Nanobody design against the DNA repair protein RecO

The target was the DNA repair protein RecO from Sulfobacillus, and the binder was a nanobody of 113 residues. Both chains are numbered sequentially, so the nanobody positions do not follow an antibody numbering scheme.

Target, RecO: MAQYQDHMLILKSRPYREADLLLTLFGIKSGKIGAVAKGARRPKSRLAGIYPLSYAVCQIYHGRSNLDTLTAVDLVDGFPSLQKDLDKLSWAMFLADFVDEMFQERDANPAVVPWLIAAWERLGVAPGSLSIALTASWHLLKLAGYTPKWDTCEICHKPPVPPTVVVDWENDVLYCHEHSPASHRENNHYGHFGMEISFGTLRTWQQWMTLDVSKIGNYDAKGLIAEQLFALFGRYVESHIGRMPRSLQFVREVENMVEKERNKPL

Starting nanobody: DVQLQASGGGSVQAGGSLRLSCVASQNVNTFSEIGWYRQVPGSQRERVALILEKWPLYAGSVEGRFTISRDNAKNSIYLQMNNLKPEDSAVYYCRAWLDGGYWGQGTQVTVSS

The two are predicted to dock like this:
């Protein structure tokens, strides 16, 4: 039983009992933990004003149960700009949910914290929310051990050339257009895990993977490239993680509503 | 017991540059997080830039204009501030985390339009 301090993301918060909050936290040393903030819903509480999608230094008491107790909090950044736009907020919530689903409890992964901080900060102040969130998501996948090698053709071992490539999201390989297997035919699903994408889509993904945390938001994807990157991400996550996070489905619905309004007839 | 000494503040016109320094009483590699905050009277301190482990992180309002760096040989952290704006006027503080949080003394930055 010990008290400890860590730098933590507050990923999720929900009411617990009459006056408490149940928190999902992600600490740079501690990894993902569950904690109760006792009395946090009372206005006079020292713990009042705790909310999700924030970054703080936390004092934690670890007792006999797996559920810890938050005893003090020193807010570092509350990311207030995220609250100004449903699109930005939806993507920030997705990233929190994605980390919660992808990483196991008490399994430290320090780089998760700076990637989420950088993504939340950039979402709050910049356009291109899809590109920001997907860039962060792919780096989070890399931190979780998911490192597809989409740089050279599996057959000829050369970088692919325009106009298109086939990405195999299941087996983590790619094929140049000339060497794609016949099993990618639409009417034959046996062994068919390929998605044909434009060369520009592949190049954008490759560029995103070269970014460090300070450059998130560079190489903003639009149009067909954005559509293909979103679809590829979805297929990759379903195949390797096992399901699509609900928050990603909500973001997709919000974006579809915005697209319909923008494309209305004159 | 960590001591931090910030310096380098001053007055400058908009568009100008300043470089802040923070000297630590121990090797800056030992801190899990170190960086710069700023405060305008009547407001809470806000994060400007920090190094979390090895990752530099910036507030959106200063990204592209400010650069945080460290010099392990001099036990120092620097904030290079370029293209300064009147809204950057504040008292700047360095802060470090080891087994707790430590604050340096403030240094005033004033940007006139």
């Amino acid at each position: 039983m010990a008290q400890y301090q860590d730098h933590m993301l507050i990923l999720k918060s929900r009411p617990y009992r009459e006056a408490d909050l149940l928190l999902t936290l992600f600490g740079i040393k501690s990894g993902k933990i569950g904690a109760v903030a006792k009395g946090a819903r009372r206005p006079k509480s020292r713990l009042a004003g705790i909310y999700p999608l924030s970054y703080a230094v936390c004092q934690i008491y670890h007792g006999r149960s797996n559920l810890d107790t938050l005893t003090a909090v020193d807010l570092v950044d509350g990311f207030p700009s995220l609250q100004k736009d449903l699109d930005k907020l939806s993507w920030a919530m997705f990233l929190a949910d994605f980390v919660d689903e992808m990483f196991q409890e008490r399994d430290a992964n320090p780089a998760v914290v700076p990637w989420l901080i950088a993504a939340w900060e950039r979402l709050g102040v910049a356009p291109g929310s899809l590109s920001i969130a997907l860039t962060a998501s792919w780096h989070l996948l890399k931190l979780a051990g998911y490192t597809p090698k989409w740089d050279t053709c599996e057959i000829c071992h050369k970088p692919p050339v325009p106009p298109t490539v086939v990405v195999d999201w299941e087996n983590d390989v790619l094929y140049c257009h000339e060497h794609s297997p016949a099993s990618h035919r639409e009417n034959n699903h046996y062994g068919h895990f390929g998605m044909e994408i434009s060369f520009g889509t592949l190049r954008t993904w490759q560029q995103w993977m070269t970014l460090d945390v300070s450059k998130i938001g560079n190489y903003d994807a639009k149009g067909l490239i954005a559509e293909q990157l979103f679809a590829l991400f979805g297929r990759y996550v379903e195949s390797h993680i096992g399901r699509m996070p609900r928050s990603l489905q909500f973001v997709r619905e919000v974006e579809n509503m915005v697209e319909k309004e923008r494309n209305k007839p004159l | 017991d960590v001591q931090l000494q910030a310096s380098g503040g001053g007055s400058v016109q908009a568009g100008g540059s300043l470089r802040l320094s923070c000297v630590a009483s121990q090797n800056v590699n030992t801190f899990s997080e170190i960086g710069w905050y700023r405060q305008v009277p009547g407001s809470q301190r806000e994060r400007v830039a920090l190094i979390l482990e090895k990752w530099p992180l910036y507030a959106g309002s200063v990204e592209g204009r400010f650069t945080i760096s460290r010099d392990n040989a001099k036990n120092s952290i620097y904030l290079q501030m370029n293209n300064l704006k009147p809204e950057d006027s504040a008292v700047y503080y360095c802060r470090a985390w080891l087994d707790g949080g430590y604050w340096g003394q403030g240094t005033q930055v004033t940007v006139s339009s």

Structures and binding changes alike were computed with a prediction model; nothing was measured in the lab.

In the starting model, the nanobody sat across two neighboring surfaces of RecO. One was a set of strands carrying the target's His7, Tyr55, Val57, Asp74 and Asp77. The other was helical and largely greasy, with the target's Pro110, Ala111, Pro114, Ile117 and Val213, and with Glu121 at its edge. CDR2 covered the helices: Trp55 lay over Pro110, Ala111 and Pro114, while Leu57 nestled against Pro114, Ile117 and Val213. Leu52 and Glu53 rested on Ile28 in a target loop. On the strand side, CDR1 Glu33 hydrogen-bonded to Tyr55 and touched His7, and CDR3 Trp97 covered His7 and Val57. Charge pairs framed the site: the binder's Arg47 with the target's Asp77 and Glu121, Arg95 with Asp74, and Glu63 with Arg122. The backbone of Gly60 also hydrogen-bonded to Glu121.

The first mutant carried Leu57Val in CDR2, and it was predicted to weaken binding. Leu57 had sat against the target's Pro114, Ile117 and Val213, whereas the model could not place Val57 with confidence. Valine is still greasy but smaller, so it probably filled this patch less well. The starting design remained the template.

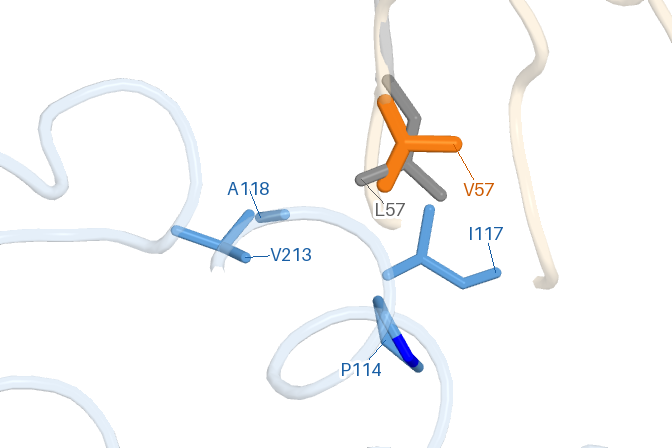
Close-up of Leu57Val, with the old side chain in gray, the new one in orange and the target's Pro114, Ile117, Ala118 and Val213 in blue. Dashes in these pictures mark polar contacts in a single prediction; the text goes by what most predictions agree on, which may be fewer bonds.

Next came Gly100Arg in CDR3, a mutation predicted to strengthen binding. Gly100 had made no steady contact with RecO, and Arg100 only grazed the target's Gln5. Nearby, the backbone of the binder's Leu98 gained a hydrogen bond to Gln5, which may account for part of the gain. Arg100 was carried forward in the template.

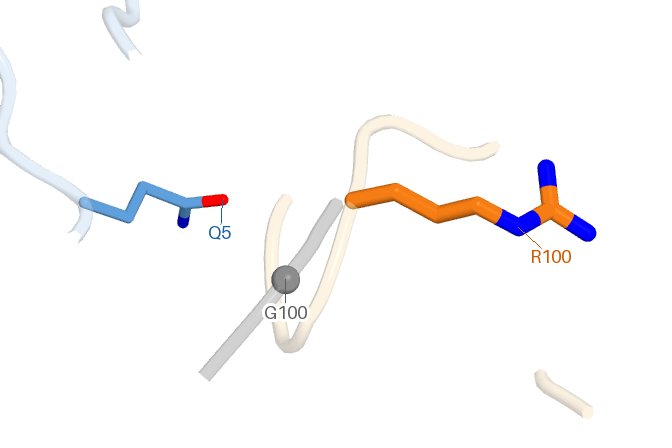
Close-up of Gly100Arg beside the target's Gln5.

Pro56Lys, in CDR2, was then added to that template and was also predicted to strengthen binding. Pro56 had no steady partner on the target, and Lys56 did little more than brush Val213. The contacts do not explain the improvement. The template now held both Arg100 and Lys56.

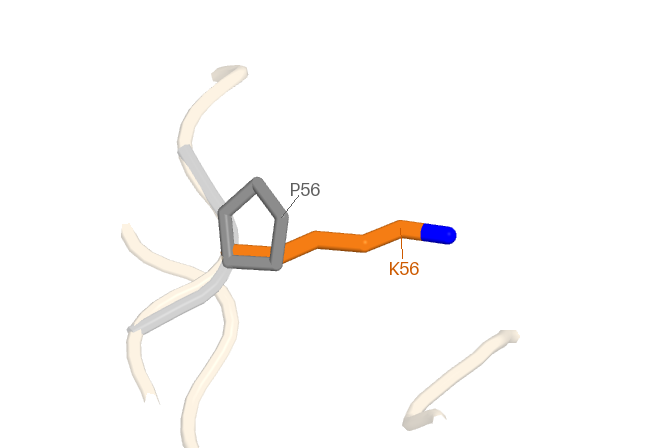
Close-up of Pro56Lys, with no target residue close enough to be drawn.

The following mutant, Trp55Val in CDR2, was predicted to weaken binding by a wide margin. In the template, Trp55 spread over the target's Ile28, Pro110, Ala111 and Pro114. Val55 kept only Pro114 from that group and picked up Val213. Elsewhere, the binder's Leu52 lost its contact with His7 and Trp97 its contact with Asp74, although Arg47 and Leu57 gained contacts with Asp77 and Ala118. The likely reason is size: valine cannot cover the area that a tryptophan does. Trp55 stayed.

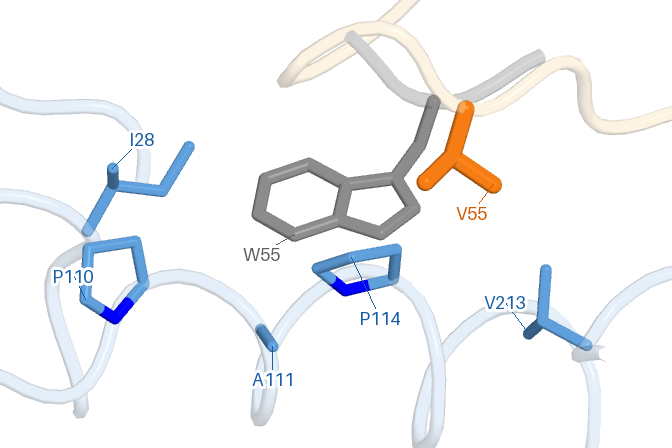
Close-up of Trp55Val with the target's Ile28, Pro110, Ala111, Pro114 and Val213.

With Tyr58Arg, at the end of CDR2, binding was again predicted to weaken. Tyr58 had made only slight contact with the target's Glu121, and Arg58 made similarly slight contact with Glu121 and Ser214. An arginine near a glutamate might look favorable, yet no firm charge pair appeared in the model, and the contacts leave the loss unexplained. The template kept Tyr58.

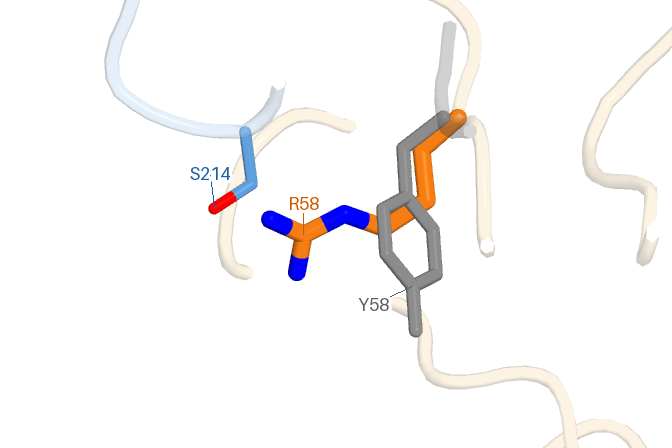
Close-up of Tyr58Arg with the target's Ser214.

Leu57Asn returned to the CDR2 position already tried as valine, and it was predicted to weaken binding strongly. The leucine still lay against the target's Pro114, Ile117 and Val213; the asparagine had no reliable placement. A polar side chain is probably a poor match for this greasy patch. Leu57 was retained.

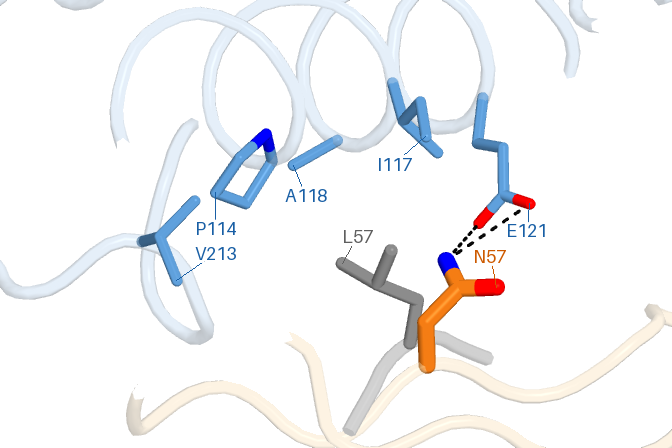
Close-up of Leu57Asn with the target's Pro114, Ile117, Ala118, Glu121 and Val213.

In CDR3, Trp97Asp was predicted to cause a large loss of binding. Trp97 had covered the target's Val57 and Asp74, but the model gave Asp97 no dependable position. The mutation removed a broad aromatic ring and put a negative charge near the negative Asp74, which probably repelled it. Trp97 therefore remained in the template.

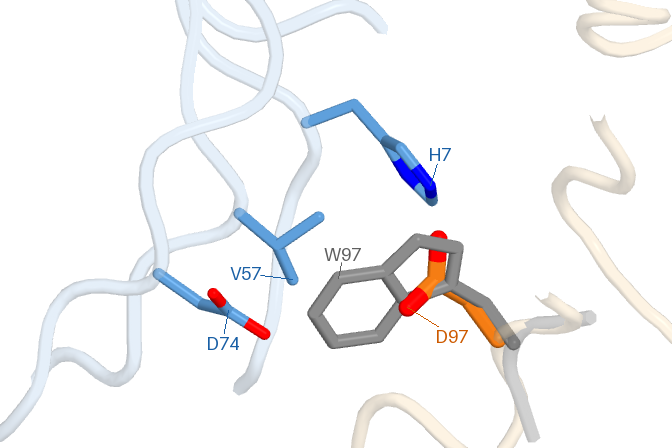
Close-up of Trp97Asp with the target's His7, Val57 and Asp74.

The double mutant Thr30Ser + Trp97Tyr joined a CDR1 mutation to another change at position 97, and together they were predicted to strengthen binding. Residue 30 had no steady contact with the target before or after. Tyr97 kept the contacts with Val57 and Asp74, added Gln5, and formed a hydrogen bond to Asp74. That polar contact, made while an aromatic ring was kept, may have helped, but the two mutations were not tested apart. Both entered the template.

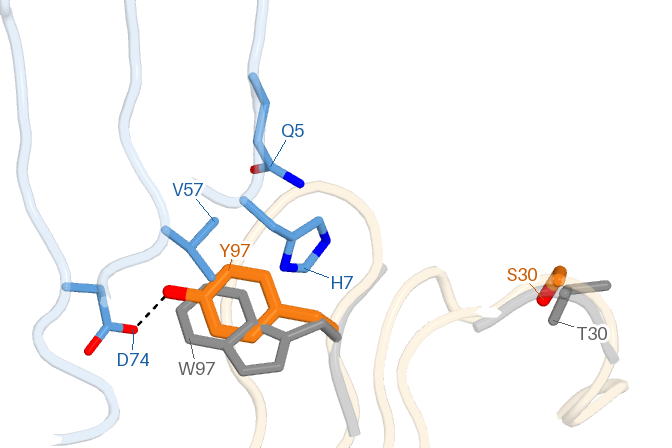
Close-up of Trp97Tyr and Thr30Ser with the target's Gln5, His7, Val57 and Asp74.

Tyr97Ser was tried on this new template and was predicted to weaken binding greatly. Tyr97 had rested on the target's Gln5, Val57 and Asp74 and hydrogen-bonded to Asp74. Ser97 made only faint contact with Gln5, His7 and Val57, and the binder's Ser32 lost its packing against His7. Serine has no ring and is probably too small to fill the space. Tyr97 was kept.

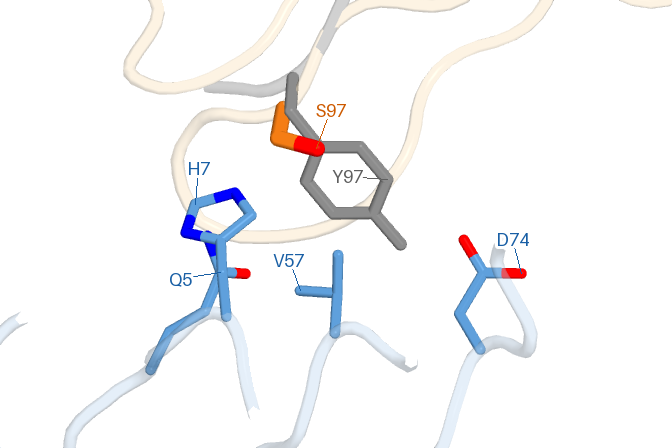
Close-up of Tyr97Ser with the target's Gln5, His7, Val57 and Asp74.

Another double mutant, Ala59Leu + Gly101Ser, paired a CDR2 mutation with one in CDR3, and a large weakening of binding was predicted. Leu59 touched the target's Glu121 as lightly as Ala59 had. Ser101 gained a hydrogen bond to Asp74, and Tyr97 gained one to Gln5, but the binder's Ser32 lost both its hydrogen bond to His7 and its packing there. The new hydrogen bonds evidently did not make up for whatever was lost, and neither mutation can be singled out for blame. The template was unchanged.

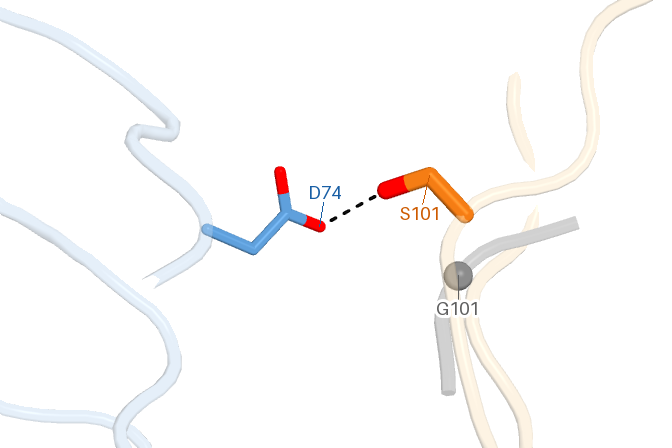
Close-up of Gly101Ser with the target's Asp74.

Arg100His revisited one of the mutations already in the template, and predicted binding was essentially unchanged. Both side chains merely skimmed the target's Gln5, which fits the small effect. Arg100 stayed.

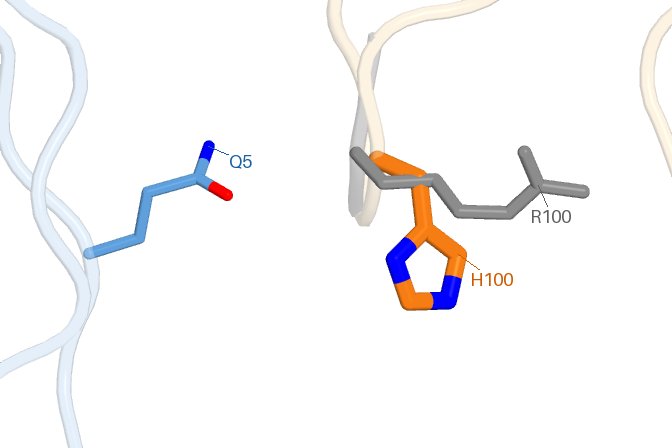
Close-up of Arg100His beside the target's Gln5.

Tyr97His kept an aromatic ring in CDR3, but it was predicted to weaken binding severely. His97 still lay against the target's Gln5 and Val57, but it lost both the packing and the hydrogen bond that Tyr97 had made with Asp74. Ser32 also lost its packing on His7. The missing Asp74 contact is a plausible cause, and it suggests that a ring alone is not enough here. The template retained Tyr97.

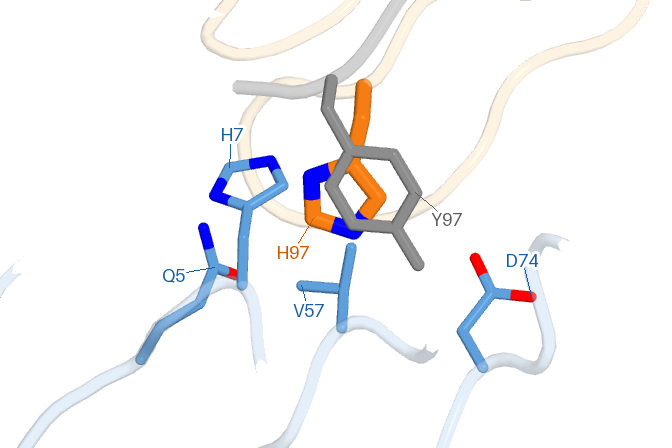
Close-up of Tyr97His with the target's Gln5, His7, Val57 and Asp74.

The double mutant Leu52Met + Tyr97Lys changed CDR2 and CDR3 together, and it was predicted to weaken binding heavily. Leu52 had sat on the target's His7 and Ile28, and Tyr97 on Gln5, Val57 and Asp74. Neither replacement was placed with confidence. This mutant alone could not show which mutation did the harm, and the template stood.

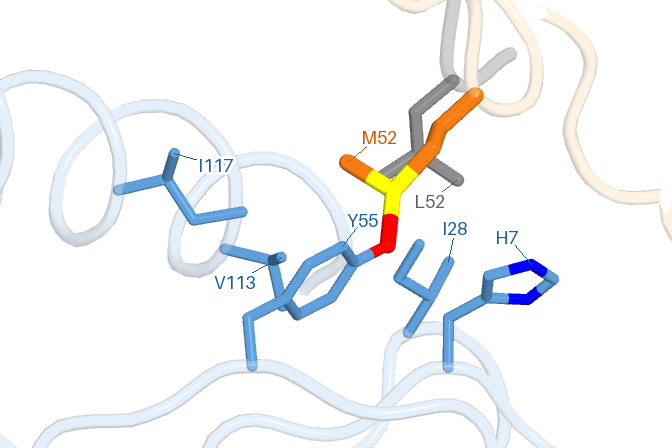
Close-up of Leu52Met with the target's His7, Ile28, Tyr55, Val113 and Ile117.

Tyr97Lys was then modelled by itself, and it too was predicted to weaken binding strongly. The lysine is thus enough for a large loss without Leu52Met, whose own effect remains unknown. Lys97 again had no settled position, even though its positive charge might have suited the target's Asp74. The lost aromatic contacts probably mattered more. Tyr97 remained.

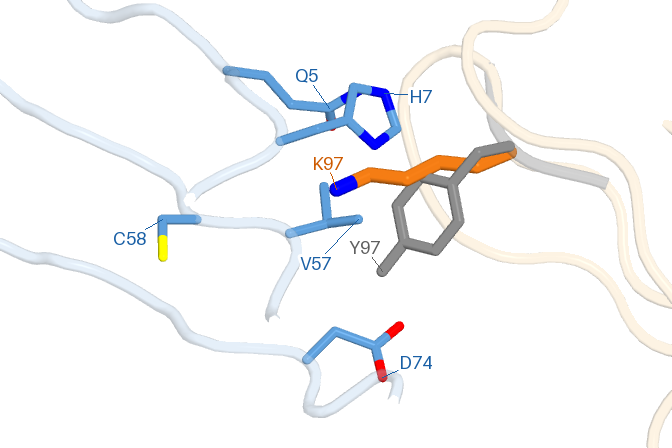
Close-up of Tyr97Lys, laid onto the earlier design's pose, with the target's Gln5, His7, Val57, Cys58 and Asp74.

Ser32Arg, in CDR1, was predicted to weaken binding. Ser32 had both hydrogen-bonded to the target's His7 and packed against it. Arg32 kept the packing but lost the hydrogen bond, and it came close to Lys29, another positive charge. Repulsion between the two probably contributed. Ser32 was kept.

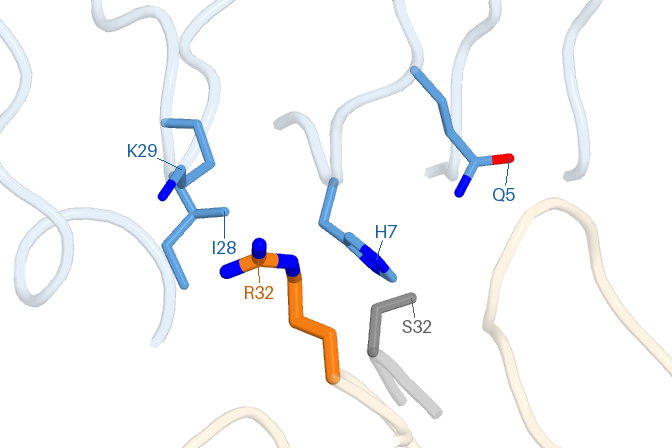
Close-up of Ser32Arg with the target's Gln5, His7, Ile28 and Lys29.

The best design overall was therefore the template carrying Thr30Ser, Pro56Lys, Trp97Tyr and Gly100Arg. It was predicted to bind much more strongly than the starting nanobody, though the model was only moderately confident in its interface.

Final nanobody: DVQLQASGGGSVQAGGSLRLSCVASQNVNSFSEIGWYRQVPGSQRERVALILEKWKLYAGSVEGRFTISRDNAKNSIYLQMNNLKPEDSAVYYCRAYLDRGYWGQGTQVTVSS

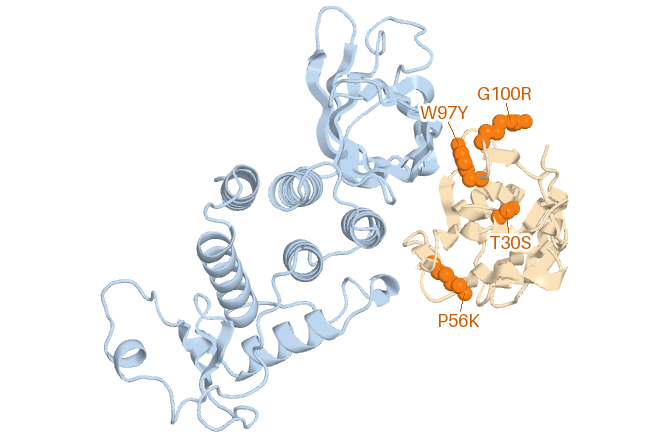
The whole final complex, with the target in pale blue, the binder in pale orange and the side chains that differ from the start as orange spheres.

For this face of RecO, the predictions favor a binder with large greasy side chains over the helices and an aromatic residue with a hydroxyl group beside Asp74. Position 55 wants tryptophan's breadth, and position 57 wants leucine, since the smaller valine and the polar asparagine both did worse. At position 97, tyrosine is the best supported choice: serine, histidine, lysine and, in the earlier tryptophan template, aspartate all brought large predicted losses. Its advantage over tryptophan is less certain, because Thr30Ser came with it. Position 32 favors a small polar residue that can reach His7, and a positive charge near Lys29 is best avoided.

Position 58 favors tyrosine over arginine, for reasons the contacts do not show. Lys56 and Arg100 helped in the predictions despite touching little, and histidine served about as well at position 100. Arg47 and Arg95, which pair with acidic residues on the target, and Glu33, which hydrogen-bonds to His7 and Tyr55, appear to support the interface. None of the three was mutated, so their importance is inferred from the model alone.